Mutations in a minibinder designed against a MarR family regulator

The target is a DNA-binding MarR family transcriptional regulator from Actinomycetes.

Target sequence: MASDVGAHEVRQSVFRLVRRLRQERPEAGLSYSQLGALGWLEREGSMTNADLAAAEGVAPQTMMRTTAELVAGGLISRADNPEDRRQVLLTITEAGRELILEDRRRRDSFLAEAMETTLTPTERELLRLAAGLLDRLSEYQQ

Starting binder sequence: SLEAELIAFAAEALGPDSEDFKERIGQYYEAKQFILENSKDPEKDVRKLIRINYQRIINFLAL

Predicted structure:
């Protein structure tokens, strides 16, 4: 509709771009579950398996498998929990942090190349300004 | 239903044929089953699980 502010179109375009960027994972990269757990640990420092499972909305057994994989890969480590001896604390390692950064860099490089290849300099500037508008919309509160 | 709405959102956001969609929804149902077997208030906890899943899908896309 002409009076329509285009909210549906904006939403659909954002999702399509984000889905395309997610497809740019390294072949030997982390799974969806592994990235989620690593992201929490990078932001929060250390967490138990139960804390991670609750934060990710997954069953505890599911998260135990994910964190065991990350430990085996050297991306997180286990430590004693002085506040609850029955549960270990999980902490991201330097290797884990670097792998998250590499994953992010790969997606940014893909996007930068696509922008250079498919957009004019003016269009790239318009897109950069639009990103600021998306940030402002993200802060809207009712 | 709230669950049906979540599944539709996940399909739209992740792509209905994607492995990411299948994985997230599978994990949702595994977590729901855990709540049904262990929670003192399953209806409340399933509603919370649904809210967490919206946030996790959004955060995954931002990674």
């Amino acid at each position: 509709m002409a009076s329509d502010v285009g909210a549906h179109e904006v939403r659909q375009s954002v999702f399509r771009l984000v889905r395309r960027l997610r497809q740019e994972r390294p072949e030997a990269g982390l799974s969806y579950s592994q990235l989620g757990a690593l992201g929490w640990l990078e932001r929060e420092g250390s967490m138990t398996n139960a804390d991670l499972a609750a934060a990710e909305g997954v069953a505890p057994q599911t998260m135990m498998r994910t964190t065991a994989e990350l430990v085996a890969g050297g991306l997180i480590s286990r430590a004693d929990n002085p506040e609850d001896r029955r549960q270990v604390l999980l902490t991201i390692t330097e290797a884990g942090r670097e792998l998250i950064l590499e994953d992010r860099r790969r997606r940014d490089s893909f996007l930068a190349e696509a922008m250079e290849t498919t957009l004019t300099p003016t269009e790239r500037e318009l897109l950069r300004l639009a990103a600021g508008l998306l940030d402002r919309l993200s802060e809207y509160q009712q | 239903s709230l669950e049906a709405e979540l599944i539709a959102f996940a399909a739209e956001a992740l792509g209905p044929d994607s492995e990411d969609f299948k994985e997230r929804i599978g994990q949702y149902y595994e977590a729901k089953q855990f709540i049904l077997e262990n929670s003192k208030d399953p209806e409340k906890d399933v509603r919370k699980l649904i809210r967490i899943n919206y946030q996790r899908i959004i955060n995954f896309l931002a990674l």

All structures and effects on binding described here come from computed models of the complex, not from measurement.

The first step mutates Asp20→Lys in the binder's second helix, and predicted affinity is lower. Asp20 forms a salt bridge with target Arg25, whereas lysine only rests against target Tyr32. Reversing the charge near an arginine probably costs more than is recovered by a new hydrogen bond involving the backbone between binder Arg56 and that tyrosine. The starting design is retained.

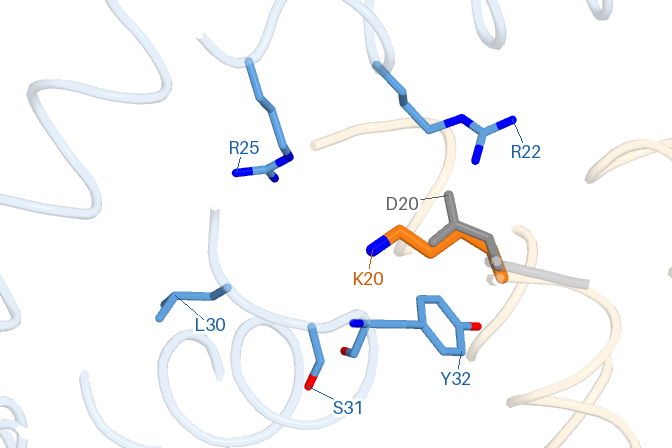
Asp20→Lys near target Arg25 and Tyr32, with the old side chain gray, the new one orange and target residues blue. The close-ups each come from a single predicted structure, whose polar contacts are dashed; only those that persist from model to model count as bonds in the text.

Glu30→Lys, further along the same helix, leaves predicted affinity about the same. The glutamate's hydrogen bond to target Thr62 disappears, and the lysine sits near the like charge of target Arg65. Either this position matters little or new contacts elsewhere compensate. The mutation is not kept.

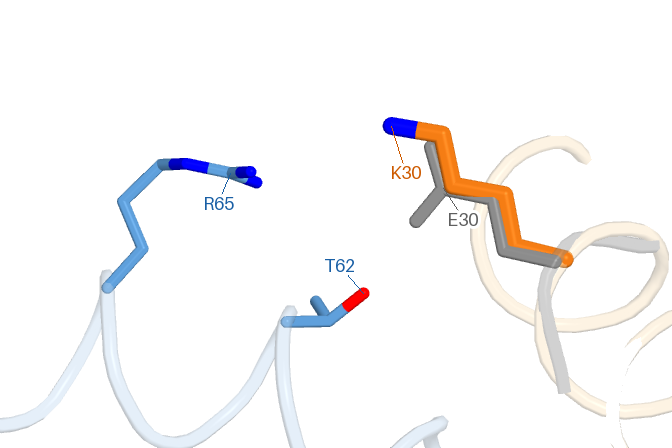
Glu30→Lys with target Thr62 and Arg65.

With Glu12→Pro in the first helix, predicted affinity is essentially unchanged. Glu12 makes a salt bridge with target Arg11, a hydrogen bond to target Gln12 and contact with target Phe15. Proline preserves only the backbone hydrogen bond to target Arg19, suggesting that the side-chain interactions add little. Glu12 stays.

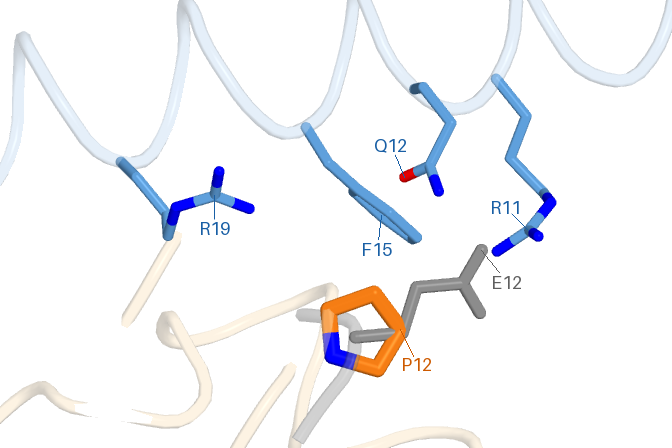
Glu12→Pro with target Arg11, Gln12, Phe15 and Arg19.

The next step pairs Leu14→Met in the first helix with Glu30→Ser, and predicted affinity holds level. Leu14 only grazes target Arg19, and methionine finds no consistent partner. Serine gives up the bond to target Thr62 and just reaches target Ala59, again implying that this bond is dispensable. Neither mutation is kept.

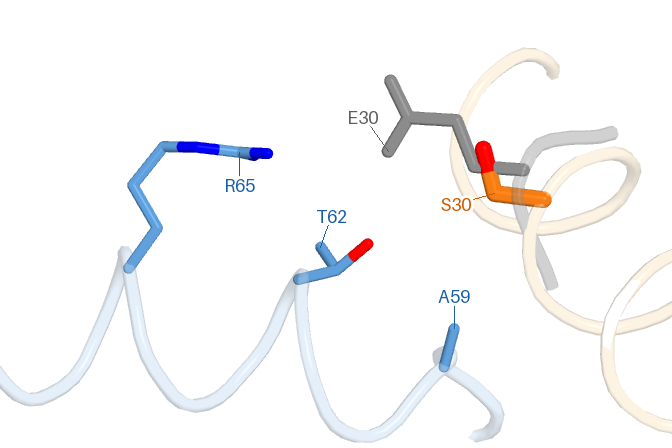
Glu30→Ser with target Ala59, Thr62 and Arg65.

Predicted affinity is higher with Ile57→Thr in the third helix. Both side chains merely brush target Tyr32, so local contacts do not explain the gain. Elsewhere, binder Leu63 gains a backbone hydrogen bond to target Arg104, while binder Glu23 loses contact with target Tyr32 and binder Arg24 loses its bond to the backbone of target Glu56. The binder may settle a little differently. This becomes the best design so far.

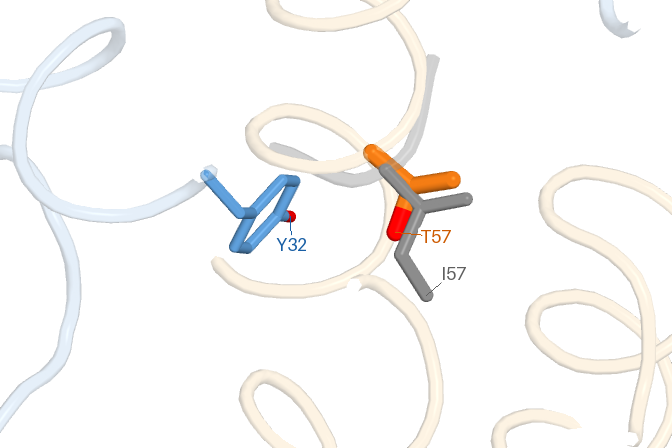
Ile57→Thr beside target Tyr32.

Combining Ala13→Met in the first helix with Ala31→Gly in the second lowers predicted affinity. Methionine lies against target Phe15 as alanine does, but neighboring binder Glu12 loses its hold on target Arg11 and Phe15. Glycine removes the methyl group resting on target Val58 and may loosen the helix. Crowding at one site or lost packing at the other could be responsible, and both mutations are dropped.

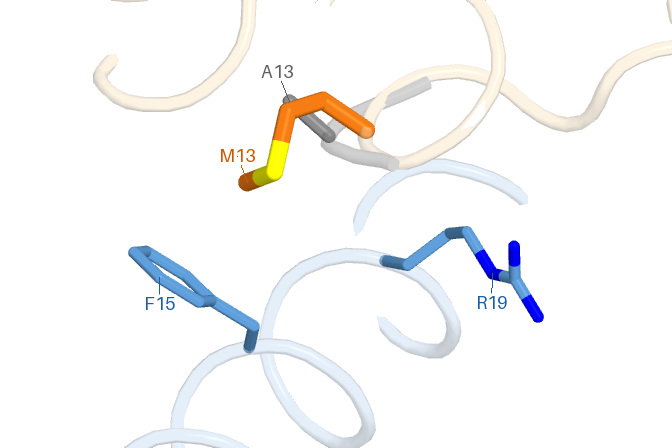
Ala13→Met with target Phe15 and Arg19.

Arg24→Ala and Gly26→Ala, both in the second helix, together give much higher predicted affinity. Ala24 still lies against target Tyr32, though without the arginine's hydrogen bond to it, and position 26 makes no lasting target contact before or after. Removing a long, positive side chain may give the tyrosine room, and replacing glycine may steady the helix, but this step cannot separate the effects. Both join Thr57 in the best design so far.

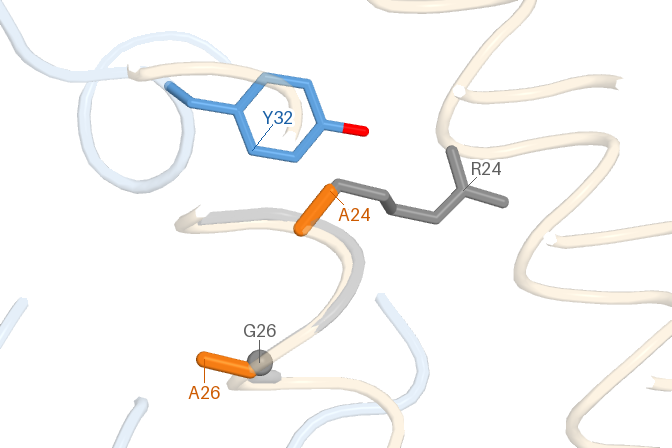
Arg24→Ala and Gly26→Ala with target Tyr32.

When Asp20→Lys is combined with Arg56→Tyr in the third helix, predicted affinity is far lower. Asp20 pairs with target Arg25, while Arg56 forms a salt bridge with target Glu56, hydrogen-bonds to target Ser33 and lies along target Tyr32. The variant cannot be placed reliably on the target, so its contacts are unknown. Losing the charge pairing at both sites is a plausible cause, and the pair is discarded.

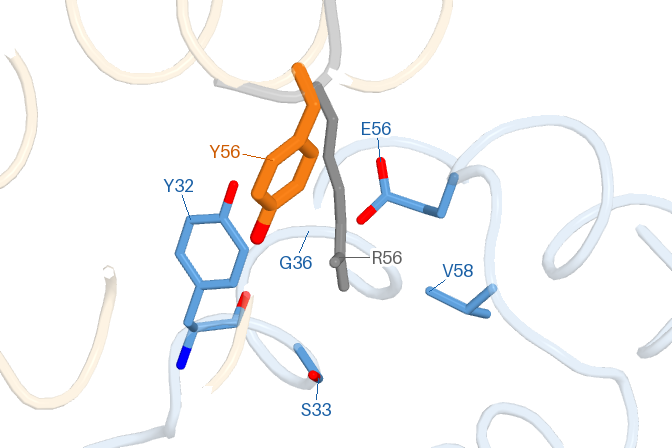
Arg56→Tyr, overlaid on the earlier design's pose, with target Tyr32, Ser33, Gly36, Glu56 and Val58.

Ala24→Gly makes no appreciable difference to predicted affinity. Contact with target Tyr32 becomes marginal, and binder Glu30 gains a salt bridge with target Arg65. The alanine's methyl group therefore seems inessential, and any benefit at this position more likely comes from removing the arginine. Ala24 is retained.

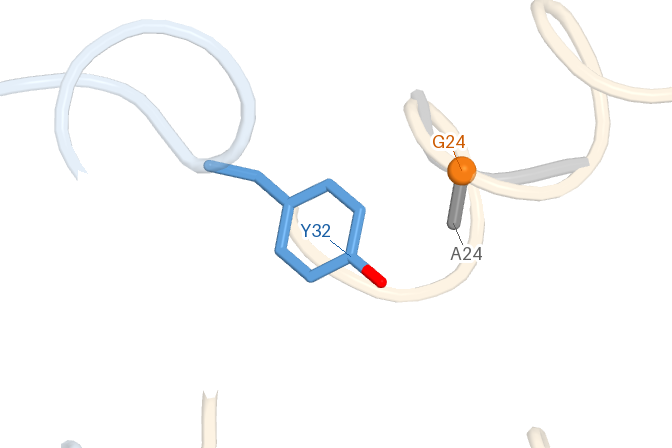
Ala24→Gly beside target Tyr32.

Predicted affinity is lower for Leu14→Ile together with Ile52→Phe in the third helix. Isoleucine preserves the contact that Leu14 now makes with target Tyr32, while position 52 shifts from target Glu56 to Gly57. Binder Gln27, Phe60 and Leu63 also lose interactions with target Val58, Leu35 and Arg104, respectively. The larger ring may displace the binder, although the branched isoleucine could contribute. Neither is kept.

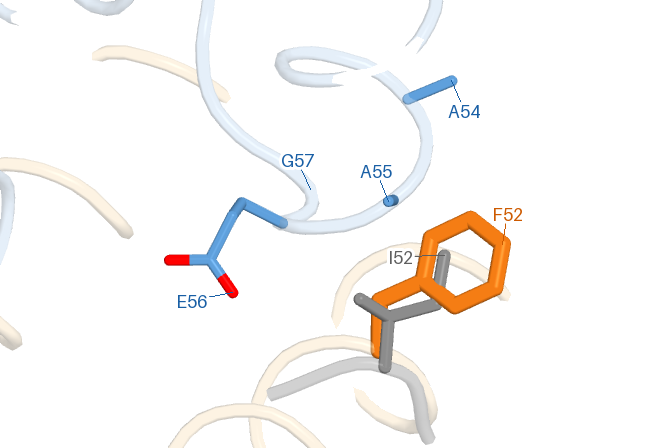
Ile52→Phe with target Ala54, Ala55, Glu56 and Gly57.

Gln27→Met in the second helix, made with Arg56→Met, lowers predicted affinity sharply. Both methionines sit against the target around Tyr32, but neither can replace the original hydrogen bonds to target Ser33, and the salt bridge with target Glu56 is gone. Binder Glu23 also switches its hydrogen bond from target Ser33 to Ser31. Nonpolar contact appears to be a poor substitute for this polar network, and the mutations are set aside.

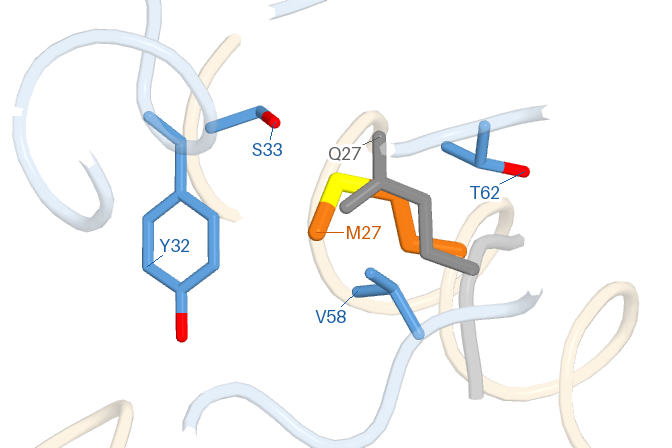
Gln27→Met with target Tyr32, Ser33, Val58 and Thr62.

The step combining Glu12→Val and Thr57→Val leaves predicted affinity about where it was. Like proline, Val12 keeps only the backbone bond to target Arg19. Val57 skims target Tyr32 as threonine does, which suggests that the earlier gain at this position owes more to smaller size than to the hydroxyl group. The best design so far is unchanged.

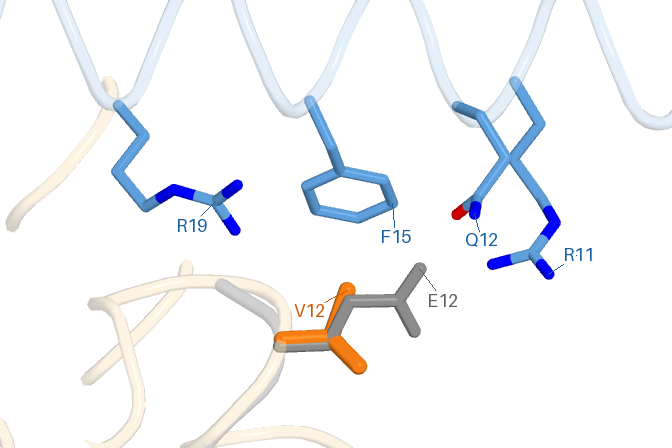
Glu12→Val with target Arg11, Gln12, Phe15 and Arg19.

Gly15→His, in the loop after the first helix, is neutral for predicted affinity. Both residues make only glancing contact with target Arg19, so the added ring apparently finds nothing to engage. Gly15 stays.

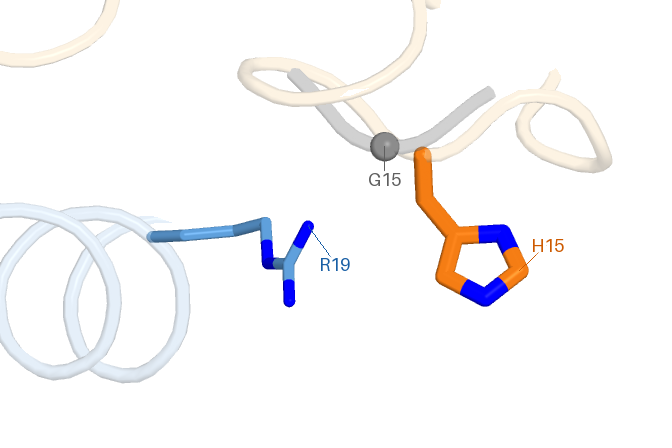
Gly15→His beside target Arg19.

Leu14→Lys with Glu30→Thr gives lower predicted affinity. Lysine keeps contact with target Tyr32 and adds a hydrogen bond to it, but threonine loses the bond to target Thr62, and binder Arg56 loses its bond to target Ser33. Since other replacements of Glu30 are tolerated, positive charge near target Arg19 and Arg22 is the likelier cause, though it is not tested alone. Both mutations are dropped.

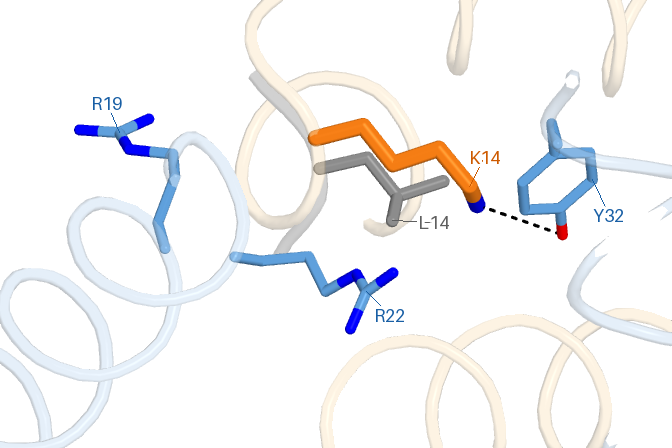
Leu14→Lys with target Arg19, Arg22 and Tyr32.

Predicted affinity is similar after Leu61→Ile, near the end of the third helix. Leucine touches target Val18 and Arg22, and isoleucine only Val18. Nonpolar contact with the valine may be sufficient here. Leu61 is retained.

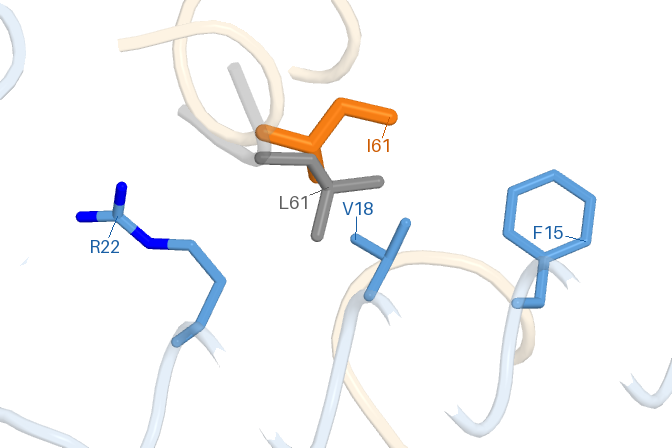
Leu61→Ile with target Phe15, Val18 and Arg22.

Ala13→Ser has no clear effect on predicted affinity. The similarly small serine still rests on target Phe15. Binder Glu12 loses its salt bridge with target Arg11, a further sign that this bridge contributes little. The mutation is not adopted.

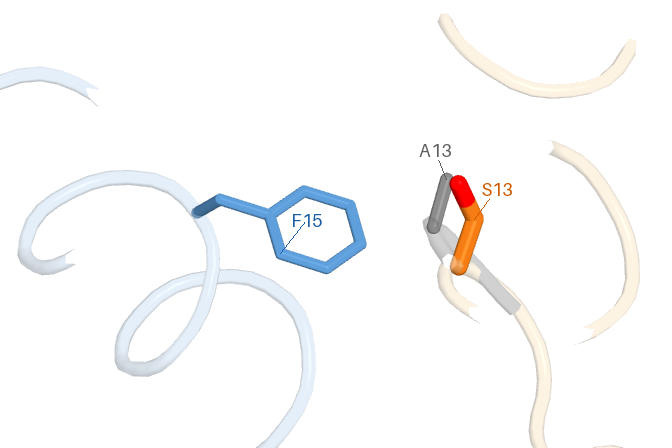
Ala13→Ser beside target Phe15.

At the binder's C terminus, Leu63→Phe leaves predicted affinity roughly equal. The ring keeps contact with target Leu35 and extends to target Gly39 and Ile100, while the backbone remains bonded to target Arg107 but no longer to Arg104. Gain and loss may cancel, and Leu63 stays.

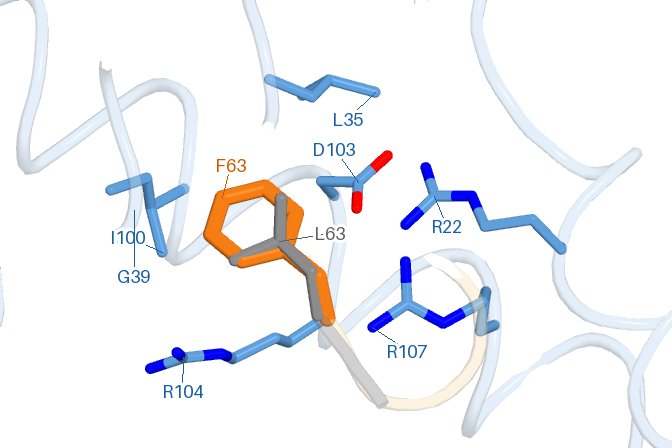
Leu63→Phe with target Leu35, Gly39, Ile100, Arg104 and Arg107.

Phe34→Ile in the second helix yields comparable predicted affinity. Contact moves from target Pro60 to the adjacent Ala59, which binder Glu30 now also touches. This target loop seems to accept either nonpolar side chain, and the mutation is not kept.

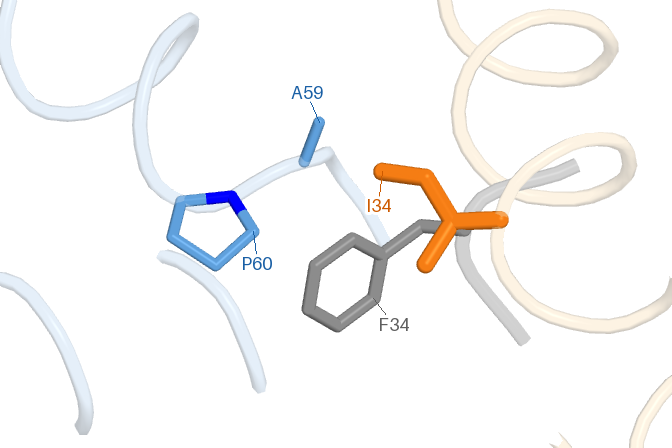
Phe34→Ile with target Ala59 and Pro60.

The best design overall carries Arg24→Ala, Gly26→Ala and Ile57→Thr. Its predicted affinity is much higher than that of the starting design, and its interface is modelled with confidence.

Final binder sequence: SLEAELIAFAAEALGPDSEDFKEAIAQYYEAKQFILENSKDPEKDVRKLIRINYQRTINFLAL

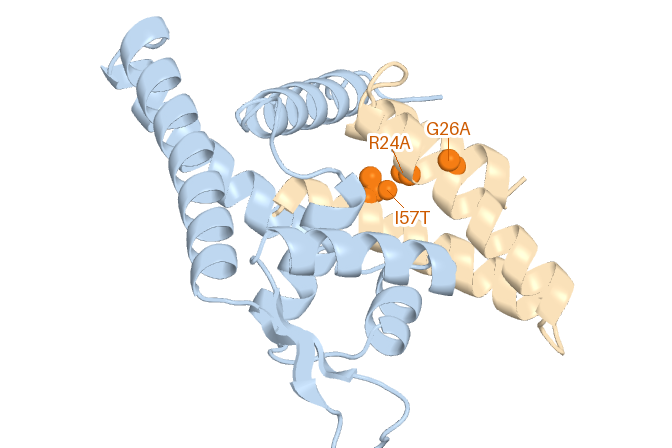
The whole final complex, with the target pale blue, the binder pale orange and side chains that differ from the start as orange spheres.

The predictions favor a binder that surrounds target Tyr32 and meets the neighboring polar groups with matching partners. Binder Asp20 supplies negative charge for target Arg25, Arg56 supplies positive charge for target Glu56, and Glu23, Gln27 and Arg56 hydrogen-bond to target Ser33. The evidence is most direct for Asp20, since Gln27 and Arg56 are changed only in pairs and Glu23 is never varied. Near the tyrosine, the models prefer small residues, alanine or glycine at binder position 24 and threonine or valine at 57, alongside a helix-forming alanine at 26.

Nonpolar contacts complete the modelled interface: binder Phe9 and Ala13 on target Phe15, Leu14 on target Tyr32, Ala31 on target Val58, Phe34 on target Pro60, and Phe60, Leu61 and Leu63 across target Val18, Arg22 and Leu35. Binder positions 12, 15 and 30 appear permissive, and 13, 34, 61 and 63 accept modest substitutions. The predictions argue against lysine at binder position 20 and against giving up the polar network around target Ser33. With less certainty, because the mutations come in pairs, they also disfavor lysine at 14, added bulk at 13 or 52, and glycine at 31.